The target is a bacterial addiction module antidote protein of the HigA family. Its binding site is mostly helical, with a short stretch of loop, and mixes several arginines with polar and nonpolar side chains.

Target sequence: MARKSEYPVTRNPKVAPTHPGEILREDVLPALGLSVQETARALRVSRQTLHRILAGTMGVSPEMAVRLGKFCGNGPGLWLRMQGVHDLWHAEQRMRDEVKHIPTRAA

The binder is an antibody Fv, starting from: VH: QVQLVQSGAEVKKPGASVKVSCKAFGYKFRMYTIHWVRQAPGQGLEWVGWIDGGDGETNYAQKFQGRVTMTRDTSISTAYMELSRLRSDDTAVYYCARDSLTEENLEIWGQGTMVTVSS VL: DIQMTQSPSSVSASVGDRVTIACRASESISYELNWYQQRPGKAPQLLIYAASKLQSGVPSRFSGSGSGTDFTLTINSLQPEDFATYYCQQSYDDSLTFGGGTKLEIK

Modelled complex:
């Protein structure tokens, strides 16, 4: 029996989180045997939109998370959380120097 | 090893048709799009169109609409481009190229097929 | 269609020189621009994708920059094998277009 925190869920500051598009590109599409064209048609988005998500240059929006969650059968929350973890890590890298100037105030 | 191997050179008369083949090796053919790009002697690259390996959907450059037909046979991992009503200015090397899943960057190129149209 | 304009159409340079090749799109294509190298008698080879990302196996002396409408390929410290023709290509639209090419010749 695994508790909700049996494996610590921590961000590794030295390892970038996987973009959800990488999961689609490396795992989902190969397992389904689908082309980008077929997948874009099924998701009802343009080829270009899907290409950008697979490249990791476009994020999974809440609307896209709904489309992917239905398409893959695993719900929108998974996709949106993966994108959030990815975006948070990258924002922290970009803001490293600026964050040093932000004070911490306890409630 | 991922590669694309094209059919041999063709010599045609004006008004004829030519069909060039592009056989794929080393990857799941149905998952990718094949593009066709031509290059007239001494000239630059010109995009002709693409065909999806999976569902066979096509998109042609406007210049070639009505004269080009792209097909594929997934059972032998082969794409085809047929160009009809050939003119002398269709003389070119015709390349097939596979895109990547991430963008329409043409990652893998065939060796090219010279098509010569002369009277 | 999106027109791609390359300049210059040719350039003469010596081994060791730094060369810059420009590509301009007729409308914004964001960062969705690729660069190809074509040696005489050979098929083109992908050099740079997404404006600035080097394809695997491409030497670091090549770099790409730009976004929107104006893009640049830079070659630092030219080598003998770099004398070739270079093409830009946009992937923003479903219908691809190439620039007219820039021939790099030995001086």
């Amino acid at each position: 029996m695994a508790r909700k925190s049996e494996y610590p869920v921590t961000r590794n500051p030295k390892v970038a989180p996987t973009h959800p598009g990488e999961i689609l590109r490396e795992d989902v599409l190969p397992a389904l045997g689908l082309s980008v064209q077929e997948t874009a048609r099924a998701l009802r988005v343009s080829r270009q939109t899907l290409h950008r998500i697979l490249a990791g240059t476009m994020g999974v929006s809440p609307e896209m998370a709904v489309r992917l969650g239905k398409f893959c059968g695993n719900g929108p929350g998974l996709w949106l959380r993966m994108q959030g973890v990815h975006d948070l890590w990258h924002a922290e890298q970009r803001m490293r120097d600026e964050v040093k100037h932000i004070p911490t105030r306890a409630a | 090893q991922v590669q694309l191997v094209q059919s041999g050179a063709e010599v045609k008369k004006p008004g004829a048709s030519v069909k060039v083949s592009c056989k794929a090796f080393g990857y799941k053919f149905r998952m990718y799009t094949i593009h066709w790009v031509r290059q007239a002697p001494g000239q630059g690259l010109e995009w002709v169109g693409w065909i999806d390996g999976g569902d066979g959907e096509t998109n042609y450059a406007q210049k070639f609409q009505g004269r080009v037909t792209m097909t594929r046979d997934t059972s032998i991992s082969t794409a085809y481009m047929e160009l009809s009503r050939l003119r002398s200015d269709d003389t070119a090397v015709y390349y097939c190229a596979r895109d990547s899943l991430t963008e329409e960057n043409l990652e893998i190129w065939g060796q090219g097929t010279m098509v010569t149209v002369s009277s | 269609d999106i027109q791609m304009t390359q300049s210059p159409s040719s350039v003469s340079a010596s081994v060791g020189d730094r060369v810059t090749i420009a590509c301009r799109a007729s409308e914004s294509i964001s960062y969705e621009l690729n660069w190809y190298q074509q040696r005489p008698g050979k098929a083109p080879q992908l050099l740079i994708y997404a404006a600035s990302k080097l394809q695997s196996g491409v030497p670091s002396r090549f770099s790409g920059s730009g976004s929107g409408t104006d893009f640049t390929l830079t070659i630092n410290s030219l080598q003998p094998e770099d004398f070739a023709t270079y093409y830009c290509q946009q992937s923003y639209d479903d219908s691809l277009t190439f620039g007219g090419g820039t021939k790099l010749e030995i001086k």

Binder residues are marked HC (heavy chain) or LC (light chain), and numbering is sequential along each chain. Every structure and binding effect described here is computed, not measured. Each variant makes one swap in the incumbent, the best design so far.

## Variant 1: HC 57

What happens on changing HC Glu57 to His?

Prediction: The variant is less likely to bind, by the model, and is dropped. Glutamate forms a salt bridge with target Arg41, and both hydrogen-bonds to and rests against target Gln37. The variant cannot be placed reliably, but a mostly neutral histidine would probably forfeit the charge pairing.

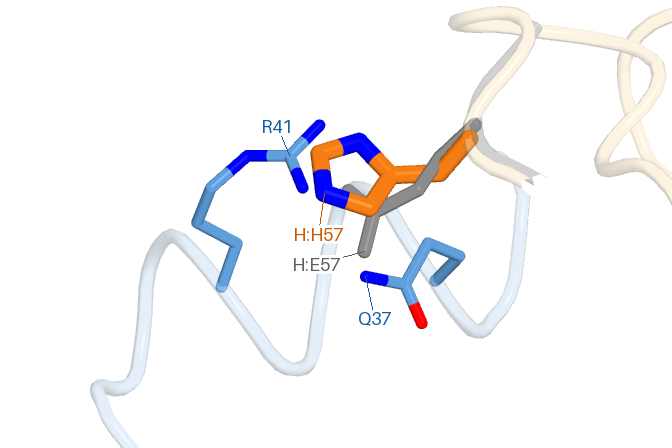
HC Glu57 (gray, old) to His (orange, new), with target Gln37 and Arg41 in blue. The close-ups each come from a single predicted structure, whose polar contacts are dashed; the discussion ignores those that don't recur across predictions.

## Variant 2: LC 31

How does swapping LC Tyr31 to Gln fare?

Prediction: The modelled chance of binding is about the same, so tyrosine stays. Its hydrogen bond and packing with target Thr57 appear dispensable, since glutamine does as well without a lasting contact.

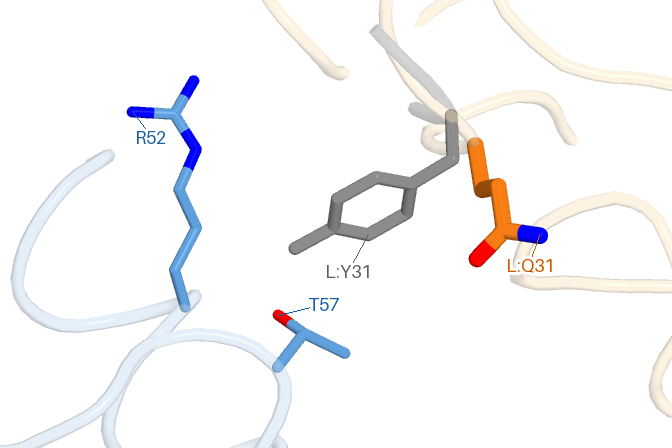
LC Tyr31 to Gln, with target Arg52 and Thr57.

## Variant 3: HC 31

What follows from HC Met31 to Tyr?

Prediction: By the model, binding is less likely, and the incumbent stands. Methionine lies against target Leu29 and Pro30. A rigid ring may fit this nonpolar patch less well than a flexible chain, though the variant's geometry is uncertain.

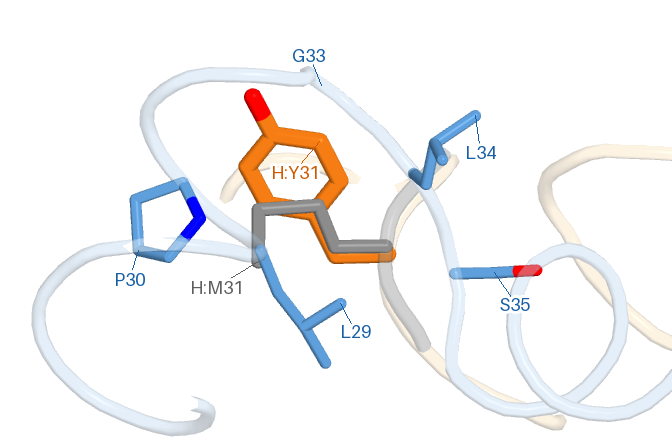
HC Met31 to Tyr, with target residues including Leu29 and Pro30.

## Variant 4: LC 92

What does LC Tyr92 to Phe do?

Prediction: The model finds binding about equally likely, and the swap is not kept. Tyrosine hydrogen-bonds to target Arg52 through its backbone, whereas phenylalanine only grazes target Gln48 and Arg52. Neither that bond nor the hydroxyl seems essential.

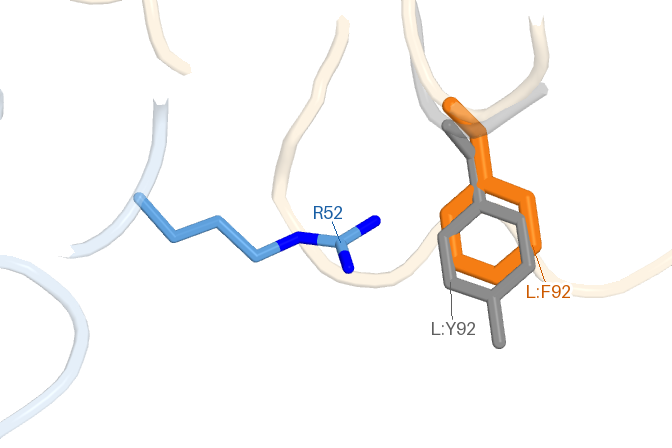
LC Tyr92 to Phe, with target Arg52.

## Variant 5: HC 52

What is the effect of HC Asp52 to Asn?

Prediction: This variant is far less likely to bind, by the model, so aspartate remains. Aspartate hydrogen-bonds to target Ser35 and sits against Gln37, close to the like charge of target Glu38. Asparagine would remove that repulsion, yet yields no dependable bound structure. The carboxylate may be needed as the stronger hydrogen-bond acceptor.

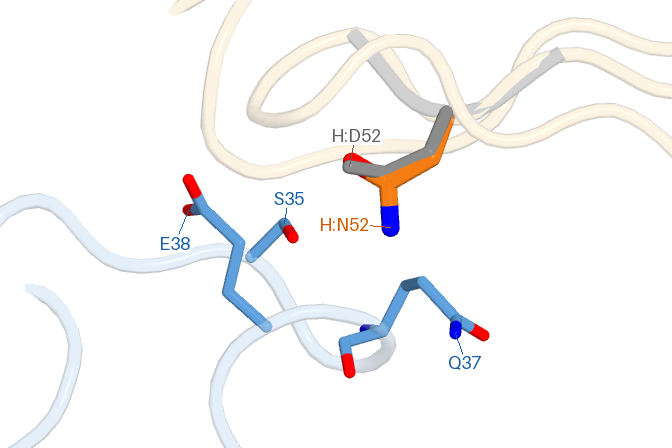
HC Asp52 to Asn, overlaid on the incumbent's pose, with target Ser35, Gln37 and Glu38.

## Variant 6: LC 32

What comes of changing LC Glu32 to Arg?

Prediction: The computed likelihood of binding hardly moves, and glutamate is retained. Packing and a salt bridge with target Arg52 give way to two neighbouring positive charges. The contacts do not explain why this is tolerated.

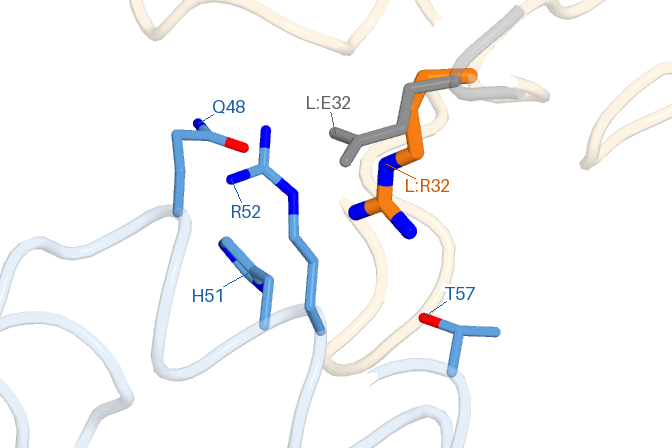
LC Glu32 to Arg, with target Gln48, His51, Arg52 and Thr57.

## Variant 7: HC 52

How does the design respond to HC Asp52 to Tyr?

Prediction: Binding becomes far less likely in the model, and the swap is discarded. No trustworthy arrangement replaces aspartate's contacts with target Ser35 and Gln37. Bulk may contribute, but the much smaller asparagine also fares badly, suggesting that the carboxylate itself matters.

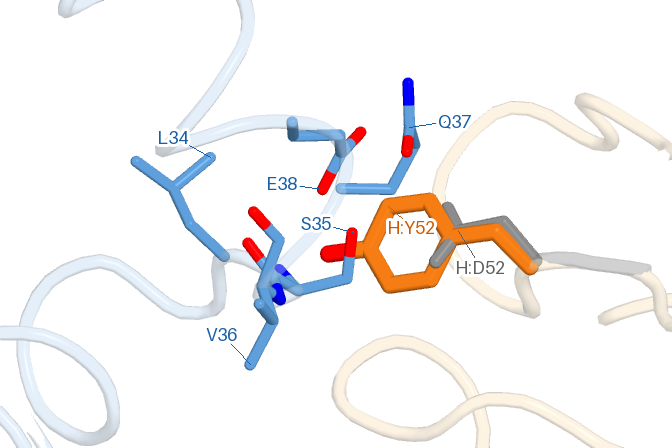
HC Asp52 to Tyr, overlaid on the incumbent's pose, with target Leu34 through Glu38.

## Variant 8: HC 31

What happens with HC Met31 to Ser?

Prediction: The model rates this variant less likely to bind, so methionine stays. Serine's placement is unclear, but it is probably too short and polar to cover target Leu29 and Pro30. Together with the tyrosine result, this suggests a preference for a flexible, medium-sized nonpolar chain.

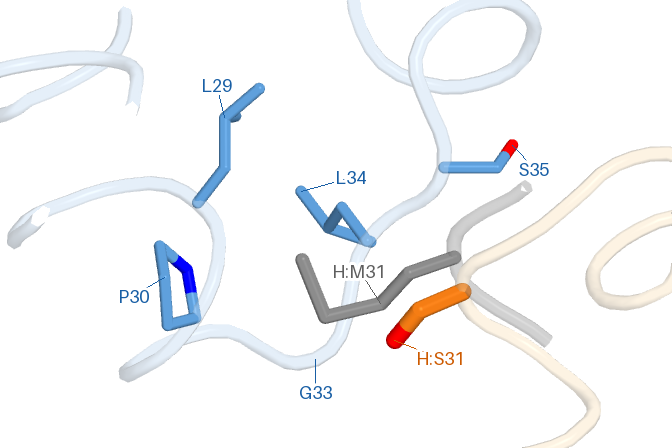
HC Met31 to Ser, with target residues including Leu29 and Pro30.

## Variant 9: HC 103

What does HC Glu103 to Gly do?

Prediction: The variant is far more likely to bind, by the model, and becomes the incumbent. Glutamate only brushes target His51, Ala55 and Thr57, and glycine only His51. Elsewhere, LC Asp94 loses its salt bridge with target Arg47. These contacts do not explain the gain; perhaps the swap removes a poorly placed charge or lets the loop relax.

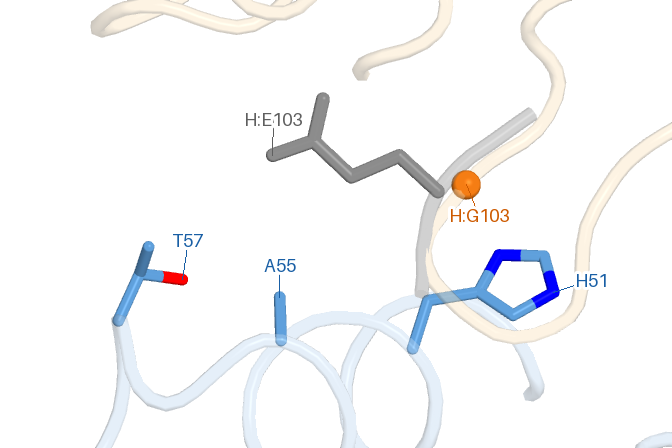
HC Glu103 to Gly, with target His51, Ala55 and Thr57.

## Variant 10: HC 33

How does HC Thr33 to Asn fare?

Prediction: Modelled binding is less likely, and threonine is kept. Threonine hydrogen-bonds to target Arg47 and nestles against it, while asparagine holds no stable contact, so polarity alone seems insufficient. In addition, HC Asp55 comes near the like charge of target Glu38, and LC Tyr92 loses its backbone bond to target Arg52.

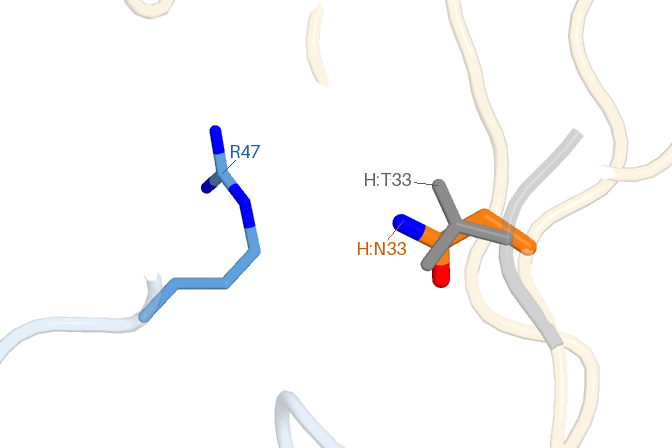
HC Thr33 to Asn, with target Arg47.

## Variant 11: HC 54

What follows from HC Gly54 to Glu?

Prediction: By the model, the variant is far less likely to bind, and it is set aside. Glycine lightly touches target Ser35 and Glu38. The new complex is poorly defined, but glutamate could crowd this spot and repel target Glu38.

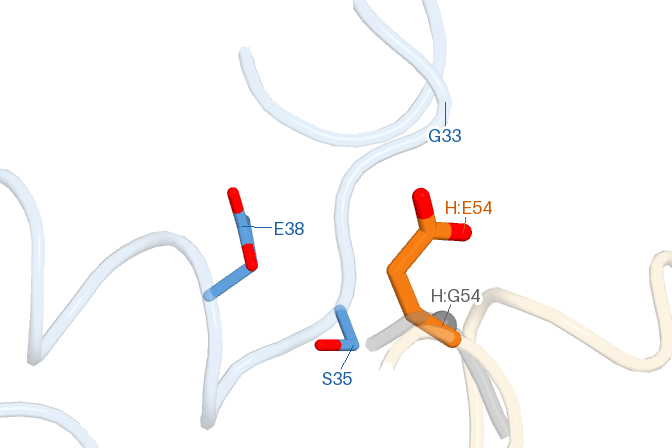
HC Gly54 to Glu, with target Gly33, Ser35 and Glu38.

## Variant 12: HC 102

What is the effect of HC Thr102 to Trp?

Prediction: The model makes binding less likely, so the incumbent holds. Threonine rests on target Leu54 and Ala55, and tryptophan keeps both while also reaching target Arg25. The contacts leave the decline unexplained, although accommodating the large ring might strain the loop.

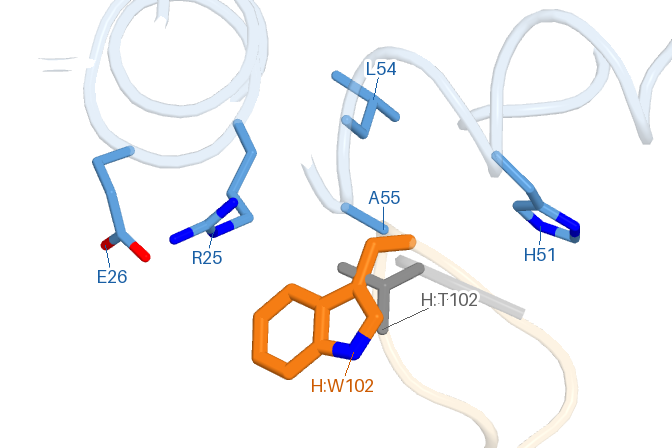
HC Thr102 to Trp, with target residues including Arg25, Leu54 and Ala55.

## Variant 13: HC 103

What comes of swapping HC Gly103 to Tyr?

Prediction: Binding is about as likely as before, by the model, and glycine stays. A glancing contact with target His51 gives way to packing against target Ala55, and LC Asp94 regains its salt bridge with target Arg47. Since a large residue matches glycine, the earlier gain probably owes more to removing glutamate than to flexibility.

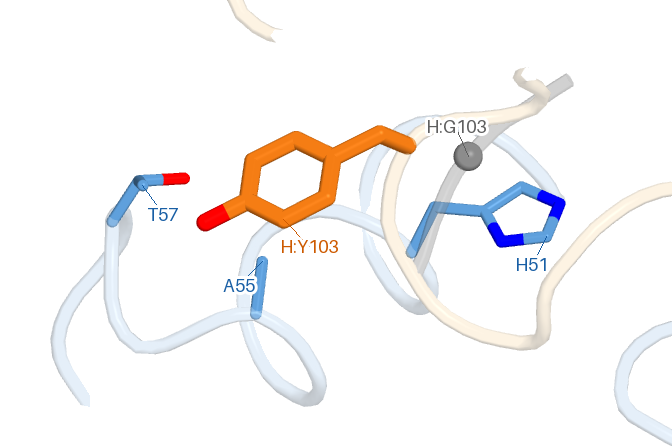
HC Gly103 to Tyr, with target His51, Ala55 and Thr57.

## Variant 14: HC 54

How does the design respond to HC Gly54 to Tyr?

Prediction: It is far less likely to bind in the model, and the swap is rejected. Glycine skims target Ser35 and Glu38, whereas the variant finds no convincing placement. Both a charged and a neutral replacement fare badly, pointing to limited room or a backbone turn that needs glycine.

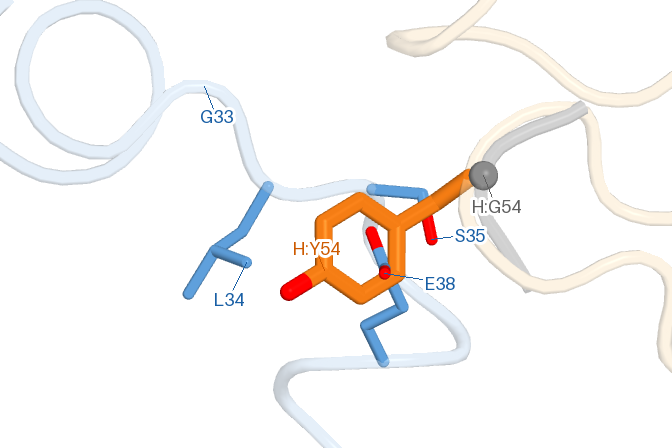
HC Gly54 to Tyr, overlaid on the incumbent's pose, with target Gly33, Leu34, Ser35 and Glu38.

## Variant 15: HC 105

What happens on changing HC Asn105 to Gly?

Prediction: The variant is more likely to bind, by the model, and takes over as incumbent. Neither residue keeps a contact with the target, but the partners of target Arg47 shift. LC Asp94 gains a salt bridge to it, HC Asp99 and HC Glu104 lose theirs, and HC Thr33 loses its packing while keeping its hydrogen bond. The benefit is presumably indirect, perhaps through loop shape.

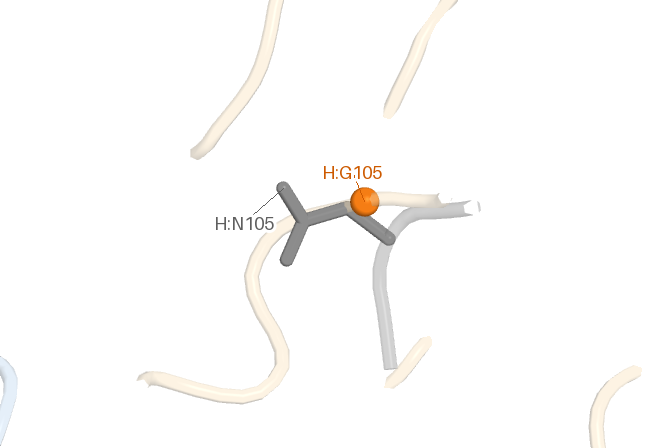
HC Asn105 to Gly, with no target residue near enough to be drawn.

## What this target wants

The best design combines HC Glu103 to Gly with HC Asn105 to Gly. By the model, it is far more likely to bind than the start, and its interface is predicted with moderate confidence.

Final sequence: VH: QVQLVQSGAEVKKPGASVKVSCKAFGYKFRMYTIHWVRQAPGQGLEWVGWIDGGDGETNYAQKFQGRVTMTRDTSISTAYMELSRLRSDDTAVYYCARDSLTGEGLEIWGQGTMVTVSS VL: DIQMTQSPSSVSASVGDRVTIACRASESISYELNWYQQRPGKAPQLLIYAASKLQSGVPSRFSGSGSGTDFTLTINSLQPEDFATYYCQQSYDDSLTFGGGTKLEIK

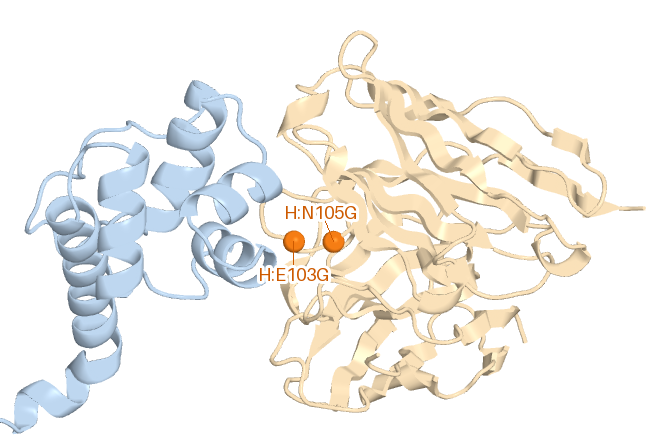
The final complex, with the target in pale blue, the binder in pale orange and the changed residues as orange spheres.

The predictions most strongly favor keeping aspartate at HC 52, bonded to target Ser35, and glycine at HC 54. They also favor an acid at HC 57 for target Arg41, a flexible nonpolar chain at HC 31 for target Leu29 and Pro30, and compact threonines at HC 33 for target Arg47 and at HC 102 for target Leu54 and Ala55. Glycine or tyrosine suits HC 103, and glycine is preferred to asparagine at HC 105.

Other modelled contacts are untested by swaps: HC Arg30 pairs with target Glu38, HC Asp55 with target Arg41 and LC Asp94 with target Arg47, while HC Trp50 lies against target Arg47 and HC Leu101 against target Arg25 and Val36. LC 31, 32 and 92 each tolerate the one swap tried.

The predictions weigh against glutamate at HC 103, large side chains at HC 54 or 102, and removing the carboxylate at HC 52 or 57.